# Designing a nanobody against a RelE/StbE family toxin

Target, a bacterial RelE/StbE family addiction module toxin: MKYRVDMNKEVRKFLHTHPEVSAKFISALEQIAQNPFDNALDIKKLQGQSHKYRLRIGKYRLLYEIIDEQILIYAYKAQSRGDVYK

Starting nanobody (VHH): QVKLEESGGGLVQAGRSLRLSCAASEHLSKLALIGWFRQAPGKERESVAVIYNPLSFISYADSVKGRFTISRDNAKKTLYLQMNSLKPEDTAVYYCAAIPESDLDPMSWGQGTQVTVSS

The predicted pose of the binder on its target:
């Protein structure tokens, strides 16, 4: 079963201003939607939350959550290396 | 590598409309990204309107939302930008650009078409 993908306004704006990495993030979100846990992507689970994850591509990170009840992958934060890891 | 050729630029009065076309050497469905970018004199190039083929996601710059519409004709391998309610600040060279589906390739750029909006 393929998950739906959605994202908030902050992520949409980030992707718009970073077109090359956003193409990679959108392709990765498609892969996650098809196989949330069985893919070759650089994904780690975030501390303290069983449903939140971080996808890394180069120096950029995309934070998303999996909402199983809605069959949904929801991207809620995008960031560069300089503001990561807090 | 995809070849891209823009057309439709020109001189136009503020408040008027212009339609840009981009002919691609590849079927648009085989591109991870295809879109319009622009560069005004002395400024960095910026995204205007972009289609991402995975998820069929379309993104617009805030400054053009509601005025510009991106569209495509897959049969003609052609991308369009309908630019309505043009403003002098829309004056720029407009580029068509694409990333092939293999997502590891560098972005391919057209030669650009000048749009000049006079008040």
């Amino acid at each position: 079963m393929k998950y739906r993908v959605d994202m908030n306004k902050e992520v949409r704006k980030f992707l718009h201003t970073h077109p090359e990495v956003s193409a990679k993030f959108i392709s990765a979100l498609e892969q996650i939607a098809q196989n949330p846990f069985d893919n070759a992507l650089d994904i780690k689970k975030l501390q303290g939350q069983s449903h939140k994850y971080r996808l890394r591509i180069g120096k950029y990170r995309l934070l998303y959550e999996i909402i199983d009840e809605q069959i949904l992958i929801y991207a809620y934060k995008a960031q560069s290396r300089g503001d990561v890891y807090k | 590598q995809v070849k891209l050729e823009e057309s439709g630029g020109g001189l136009v009065q503020a408040g008027r409309s212009l339609r840009l076309s981009c002919a691609a050497s590849e079927h648009l469905s085989k591109l991870a990204l295809i879109g319009w970018f622009r560069q005004a004199p002395g400024k960095e190039r910026e995204s205007v309107a972009v289609i991402y083929n995975p998820l069929s996601f379309i993104s617009y710059a805030d400054s053009v939302k509601g005025r510009f519409t991106i569209s495509r004709d897959n049969a003609k391998k052609t991308l369009y930008l309908q630019m309505n309610s043009l403003k002098p600040e829309d004056t720029a060279v407009y580029y068509c650009a694409a990333i092939p589906e293999s997502d590891l390739d560098p972005m391919s750029w057209g030669q650009g078409t000048q749009v000049t909006v006079s008040s």

The site was a largely helical face of the toxin, bordered by the strand residues Val5 and Met7. In the starting model, the binder's CDR2 covered target Val5, Met7 and Ile26, its framework hydrogen-bonded to target His16, and CDR1 and CDR3 gathered around target Pro19, Glu20 and Ala23. Residues are numbered sequentially along each chain, not by an antibody scheme.

Every structure and outcome here was computed, and none was measured. Each round was compared with the reference, meaning the best design up to that point.

## Round 1: Leu55Gly

Swapping Leu55 in CDR2 for glycine ranked far worse than the starting design. The leucine had rested against target Val5 and Ile26, and without it the binder could not be placed reliably. Glycine has no side chain, so the likely cost was leaving this hydrophobic patch uncovered.

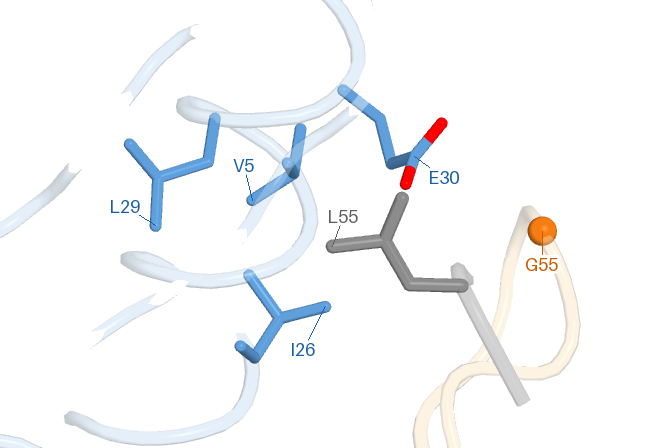
Leu55Gly, with the old side chain in gray, the new residue in orange, and target Val5, Ile26, Leu29 and Glu30 in blue. Here and below, any dashes link polar atoms that lie close in one sampled model; the description keeps to bonds found in a majority of the models.

## Round 2: Leu55Val and Ser59Arg

Together, Leu55Val and Ser59Arg were expected to reduce affinity sharply. Binder Leu55 had touched target Val5 and Ile26, and binder Ser59 had hydrogen-bonded to target His16, but the variant gave no dependable complex. Valine may have been too short or arginine too large, and this round could not separate the two.

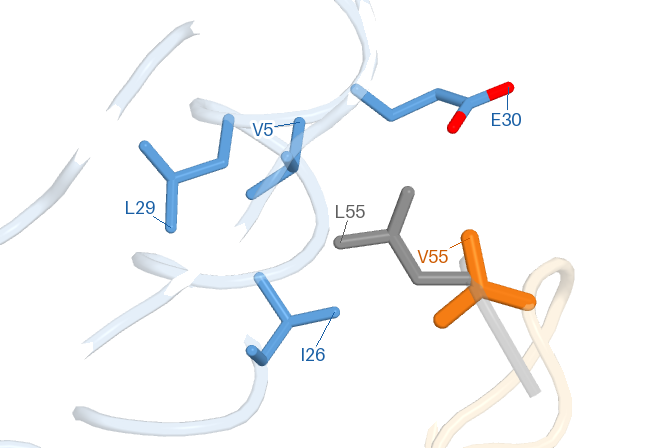
Leu55Val, laid onto the earlier design's pose, with target Val5, Ile26, Leu29 and Glu30.

## Round 3: Pro100Leu

Pro100Leu in CDR3 ranked better and became the reference. Neither residue made lasting contact with the toxin, so the effect was probably indirect. Binder Ser102 came to lie against target Ala23 and Lys24, and binder Phe57 reached target Ile26, although binder Tyr52 lost its hydrogen bond to target Ser22. Removing proline's backbone restraint may have let the loop settle against the helix.

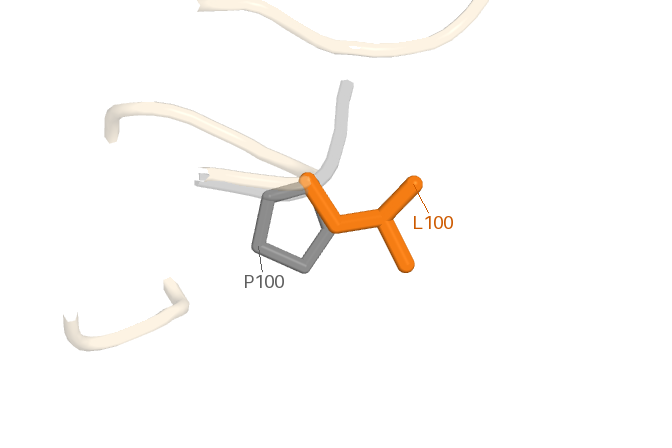
Pro100Leu, with no target residue near enough to be drawn.

## Round 4: Met107Asn

With Met107Asn in CDR3, the design ranked far worse. Methionine had leaned on target Pro19, whereas the asparagine variant had no well-defined position on the toxin. A short, polar amide is plausibly a poor partner for the nonpolar proline ring.

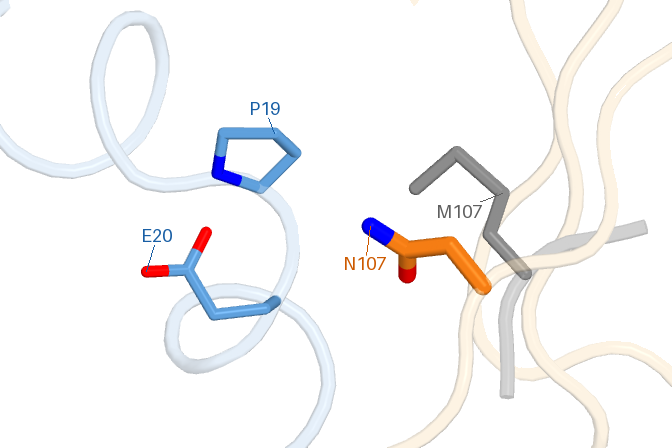
Met107Asn beside target Pro19 and Glu20.

## Round 5: Phe57Gly

A large drop in affinity was predicted for Phe57Gly. This CDR2 ring had spanned target Met7, Arg12 and Ile26, and its removal left the binding mode uncertain. Glycine probably both emptied that space and made the loop more flexible.

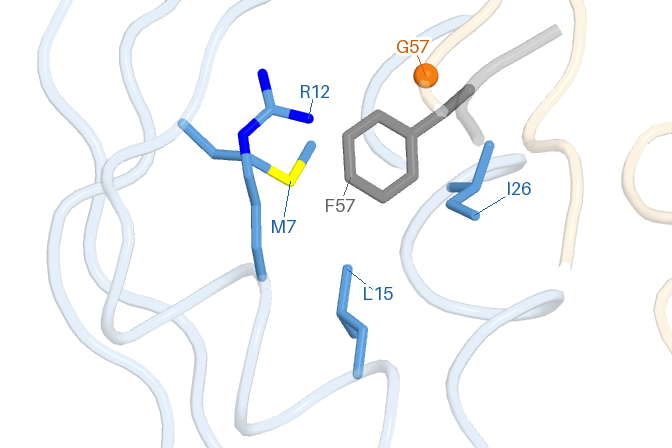
Phe57Gly with target Met7, Arg12, Leu15 and Ile26.

## Round 6: Ser102Ile

Ser102Ile ranked worse and was set aside. The CDR3 serine had sat against target Ala23 and Lys24, and no trustworthy arrangement emerged with isoleucine. A bulkier, branched side chain may not have fitted so close to the helix.

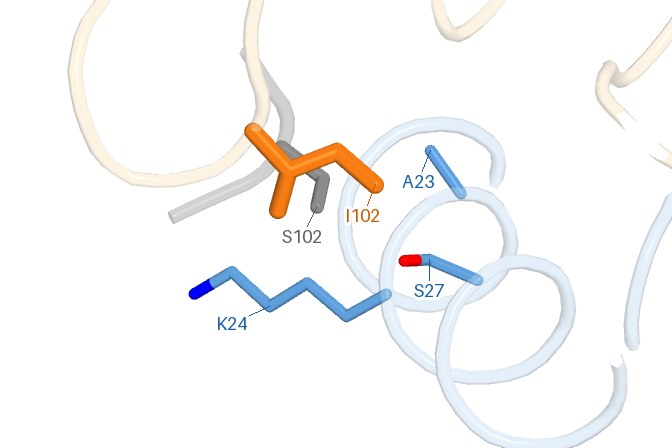
Ser102Ile next to target Ala23, Lys24 and Ser27.

## Round 7: Leu33Tyr and Tyr52Trp

The paired swaps Leu33Tyr and Tyr52Trp ranked far worse. In CDR1, Leu33 had contacted target Pro19 and Ala23. In CDR2, Tyr52 had hydrogen-bonded to the backbone of target Leu15 while lying across target Ser22, Ala23 and Ile26. With both side chains enlarged, the complex could not be modelled with confidence. Crowding or loss of the Tyr52 hydroxyl could explain this, but neither swap can be blamed alone.

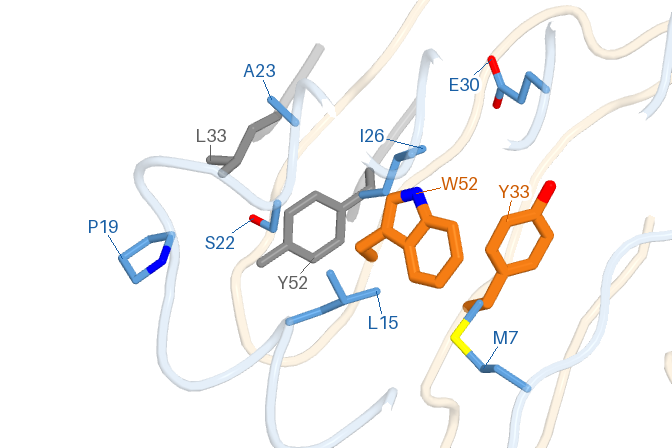
Tyr52Trp and Leu33Tyr with target Met7, Leu15, Pro19, Ser22, Ala23, Ile26 and Glu30.

## Round 8: Phe57Ser and Ile99Arg

Combining Phe57Ser with Ile99Arg was expected to reduce affinity greatly. Binder Phe57 had covered target Met7, Arg12 and Ile26, and binder Ile99 had rested on target Glu20. The variant found no convincing placement. Each swap replaced a hydrophobic side chain with a polar one, so either or both could have been responsible.

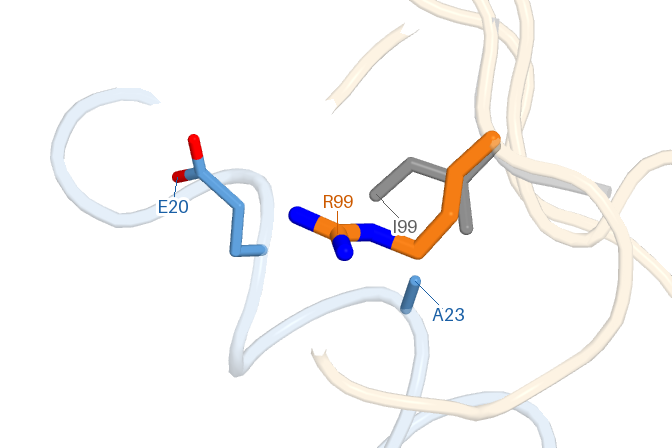
Ile99Arg, laid onto the earlier design's pose, with target Glu20 and Ala23.

## Round 9: Ile99Lys

The single CDR3 swap Ile99Lys ranked far worse. Isoleucine had packed against target Glu20, and although lysine could in principle pair with that acid, no reliable complex resulted. The position seemed to need compact, nonpolar bulk more than a complementary charge.

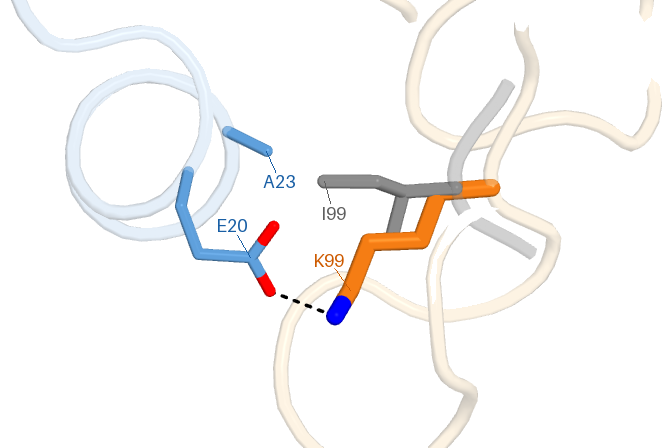
Ile99Lys near target Glu20 and Ala23.

## Round 10: Leu55Gly

Leu55Gly, now made in the reference carrying Pro100Leu, again ranked far worse. Here the leucine had touched target Val5, Ile26, Leu29 and Glu30, and glycine left the binder's position unresolved. The improvement in CDR3 apparently could not make up for losing this hydrophobic anchor.

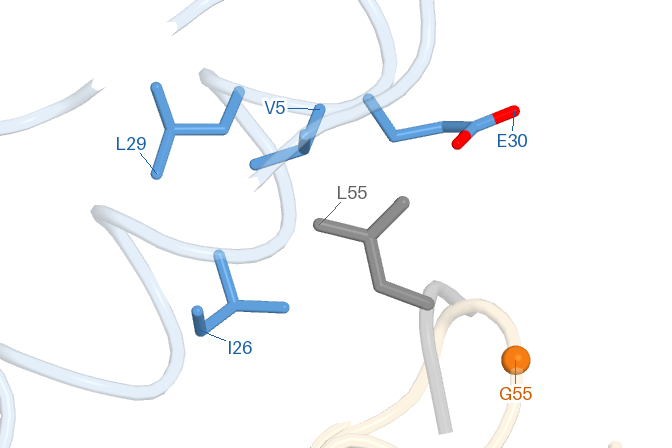
Leu55Gly, laid onto the earlier design's pose, with target Val5, Ile26, Leu29 and Glu30.

## Round 11: Pro54Ala

Pro54Ala in CDR2 was expected to enhance affinity and joined Pro100Leu in the reference. Proline had touched target Glu30, while alanine also reached target Ile26 and Ser27. The backbone of binder Leu55 gained a hydrogen bond to target Glu30, and binder Tyr52 recovered its bond to target Ser22. In exchange, binder Phe57 lost contact with target Arg12, as did binder Ser102 with target Ala23 and Lys24. The smaller, less constrained residue probably let CDR2 sit closer to the helix.

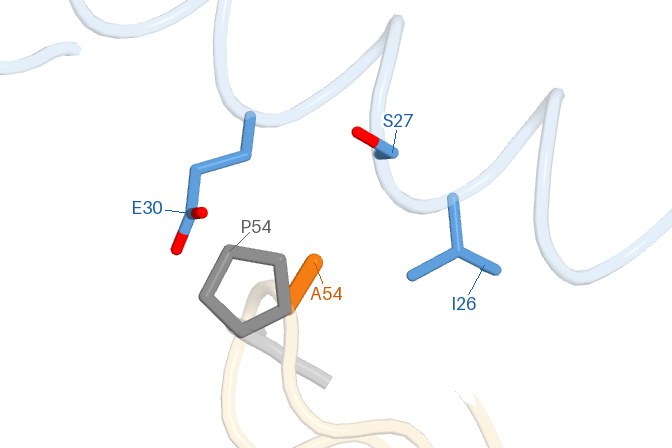
Pro54Ala with target Ile26, Ser27 and Glu30.

## Round 12: Leu33Met

Leu33Met left the ranking about the same and was not kept. Leucine had contacted target Pro19 and Ala23, whereas methionine only grazed Ala23, and the hydrogen bond from binder Tyr52 to target Ser22 disappeared. These thinner contacts did not explain why the design held its place.

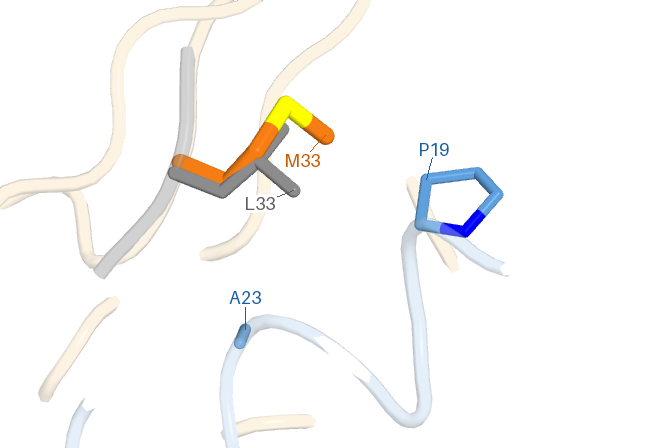
Leu33Met beside target Pro19 and Ala23.

## Round 13: Phe57Arg

Phe57Arg ranked far worse than the reference. The ring had lain on target Met7 and Ile26, and with arginine the interface was no longer well defined. A charged group probably suited those nonpolar residues poorly, and nearby target Arg12 may have repelled it.

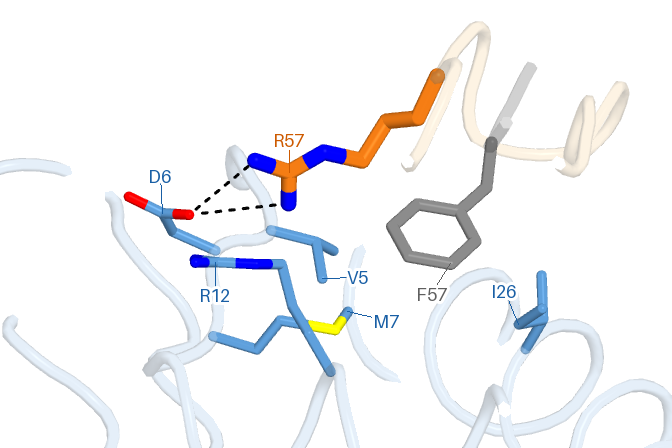
Phe57Arg with target Val5, Asp6, Met7, Arg12 and Ile26.

## Round 14: Phe57Tyr

Phe57Tyr ranked better and was carried forward. Tyrosine kept the contacts with target Met7 and Ile26 and restored the one with target Arg12, while binder Ser59 regained its packing against target His16. Set beside glycine, serine and arginine, this suggested that the position favored an aromatic ring, with the added hydroxyl offering a polar edge toward target Arg12.

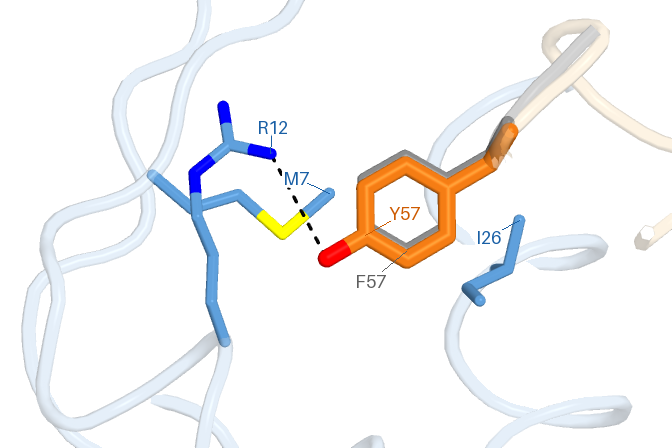
Phe57Tyr with target Met7, Arg12 and Ile26.

## Round 15: Ser59Arg

On its own, Ser59Arg was expected to reduce affinity by a wide margin. Serine had both touched and hydrogen-bonded to target His16, and the arginine variant could not be docked convincingly. There was probably too little room for a long, charged side chain. This swap might therefore have accounted for round 2, leaving the effect of Leu55Val unknown.

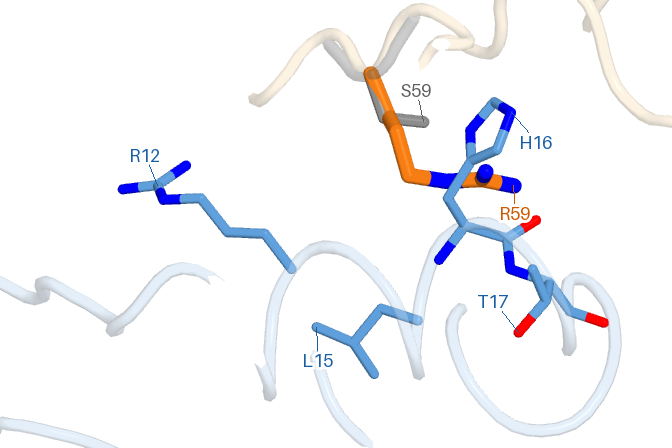
Ser59Arg, laid onto the earlier design's pose, with target Arg12, Leu15, His16 and Thr17.

## Round 16: Asp103Asn and Pro106Leu

Asp103Asn and Pro106Leu together ranked better, and both entered the reference. Binder Pro106 had only brushed target Glu20, and neither Asp103 nor the new residues held a lasting contact. Between them, however, binder Asp105 formed a salt bridge with target Lys24. Binder Leu33, Ala54 and Ile99 lost contact with target Pro19, Ser27 and Glu20, respectively. A rearranged CDR3 may have brought the charges together, though neither swap could be credited separately.

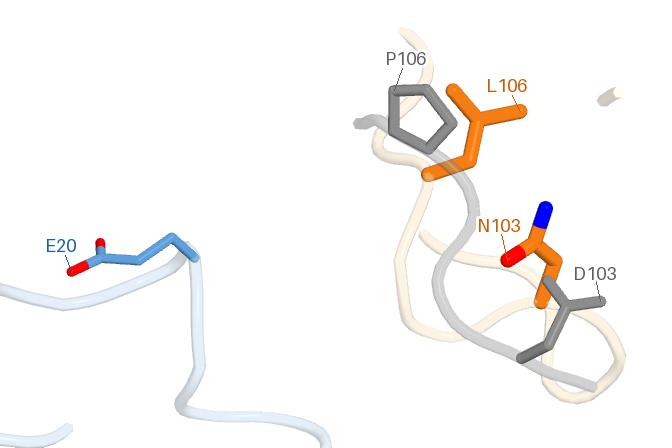
Pro106Leu and Asp103Asn with target Glu20.

## Round 17: Ser59Lys

The Ser59Lys variant ranked far worse. Serine had hydrogen-bonded to target His16, and lysine left no credible binding mode. As with arginine, length and positive charge were the likely problems, especially near target Arg12 and Lys13.

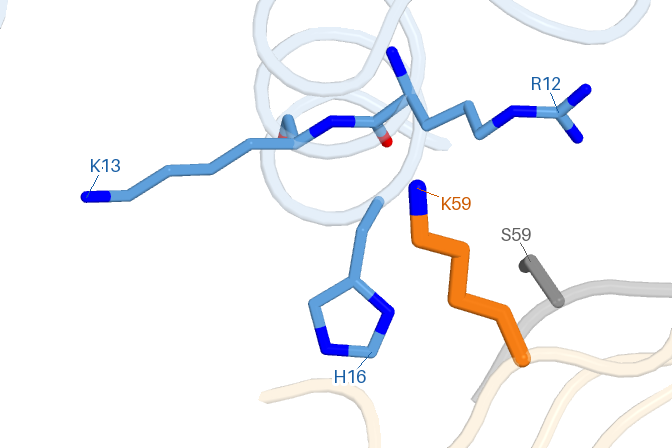
Ser59Lys near target Arg12, Lys13 and His16.

## Round 18: Leu31Phe

Leu31Phe in CDR1 was expected to leave affinity essentially unchanged, and the reference stood. Neither side chain engaged the toxin consistently, which probably explained why the larger ring made little difference.

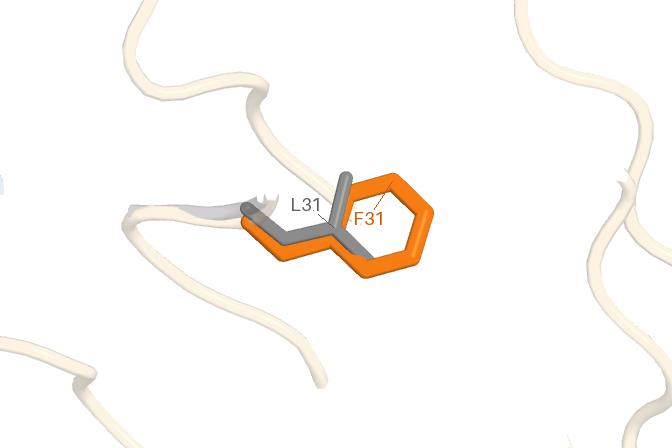
Leu31Phe, with no target residue near enough to be drawn.

## The final design

The best design was the reference from round 16, which ranked far better than the start. It carried Pro54Ala, Phe57Tyr, Pro100Leu, Asp103Asn and Pro106Leu. Its interface was confidently predicted and included a hydrogen bond from binder Tyr57 to target Arg12, as well as packing of binder Leu104 against target Lys24.

Final sequence: QVKLEESGGGLVQAGRSLRLSCAASEHLSKLALIGWFRQAPGKERESVAVIYNALSYISYADSVKGRFTISRDNAKKTLYLQMNSLKPEDTAVYYCAAILESNLDLMSWGQGTQVTVSS

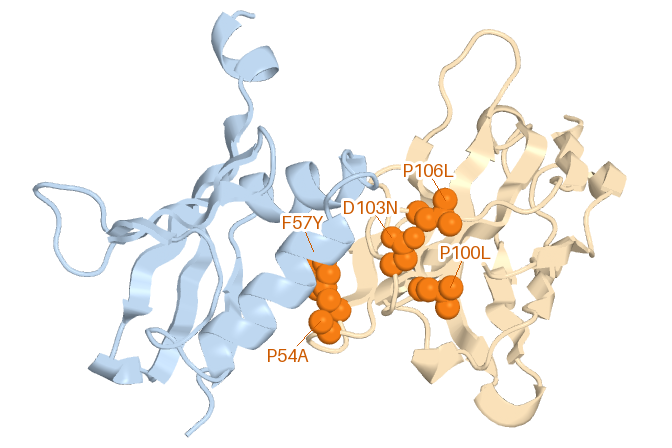
The whole final complex, with the target in pale blue, the binder in pale orange and the side chains that differ from the start as orange spheres.

## What this target wants from a binder

The predictions favored hydrophobic cover from CDR2: leucine at binder position 55 over target Val5 and Ile26, and an aromatic ring at 57, preferably tyrosine, across target Met7, Arg12 and Ile26. Alanine was preferred to proline at binder position 54, beside target Ile26 and Glu30.

Polar contacts completed the modelled interface. Binder Ser59 and framework residues Ser47 and Ala61 hydrogen-bonded to target His16, binder Tyr52 bonded to target Ser22, and binder Asp105 paired with target Lys24. Target Pro19 kept nonpolar partners in binder Phe37 and Met107. CDR3 also benefited from swaps outside direct contact, and both favorable rounds there included replacing a proline with leucine.

The predictions disfavored glycine at binder positions 55 and 57, positive charge at 57, 59 and 99, asparagine at 107, enlarging 33 and 52 together and, less strongly, isoleucine at 102.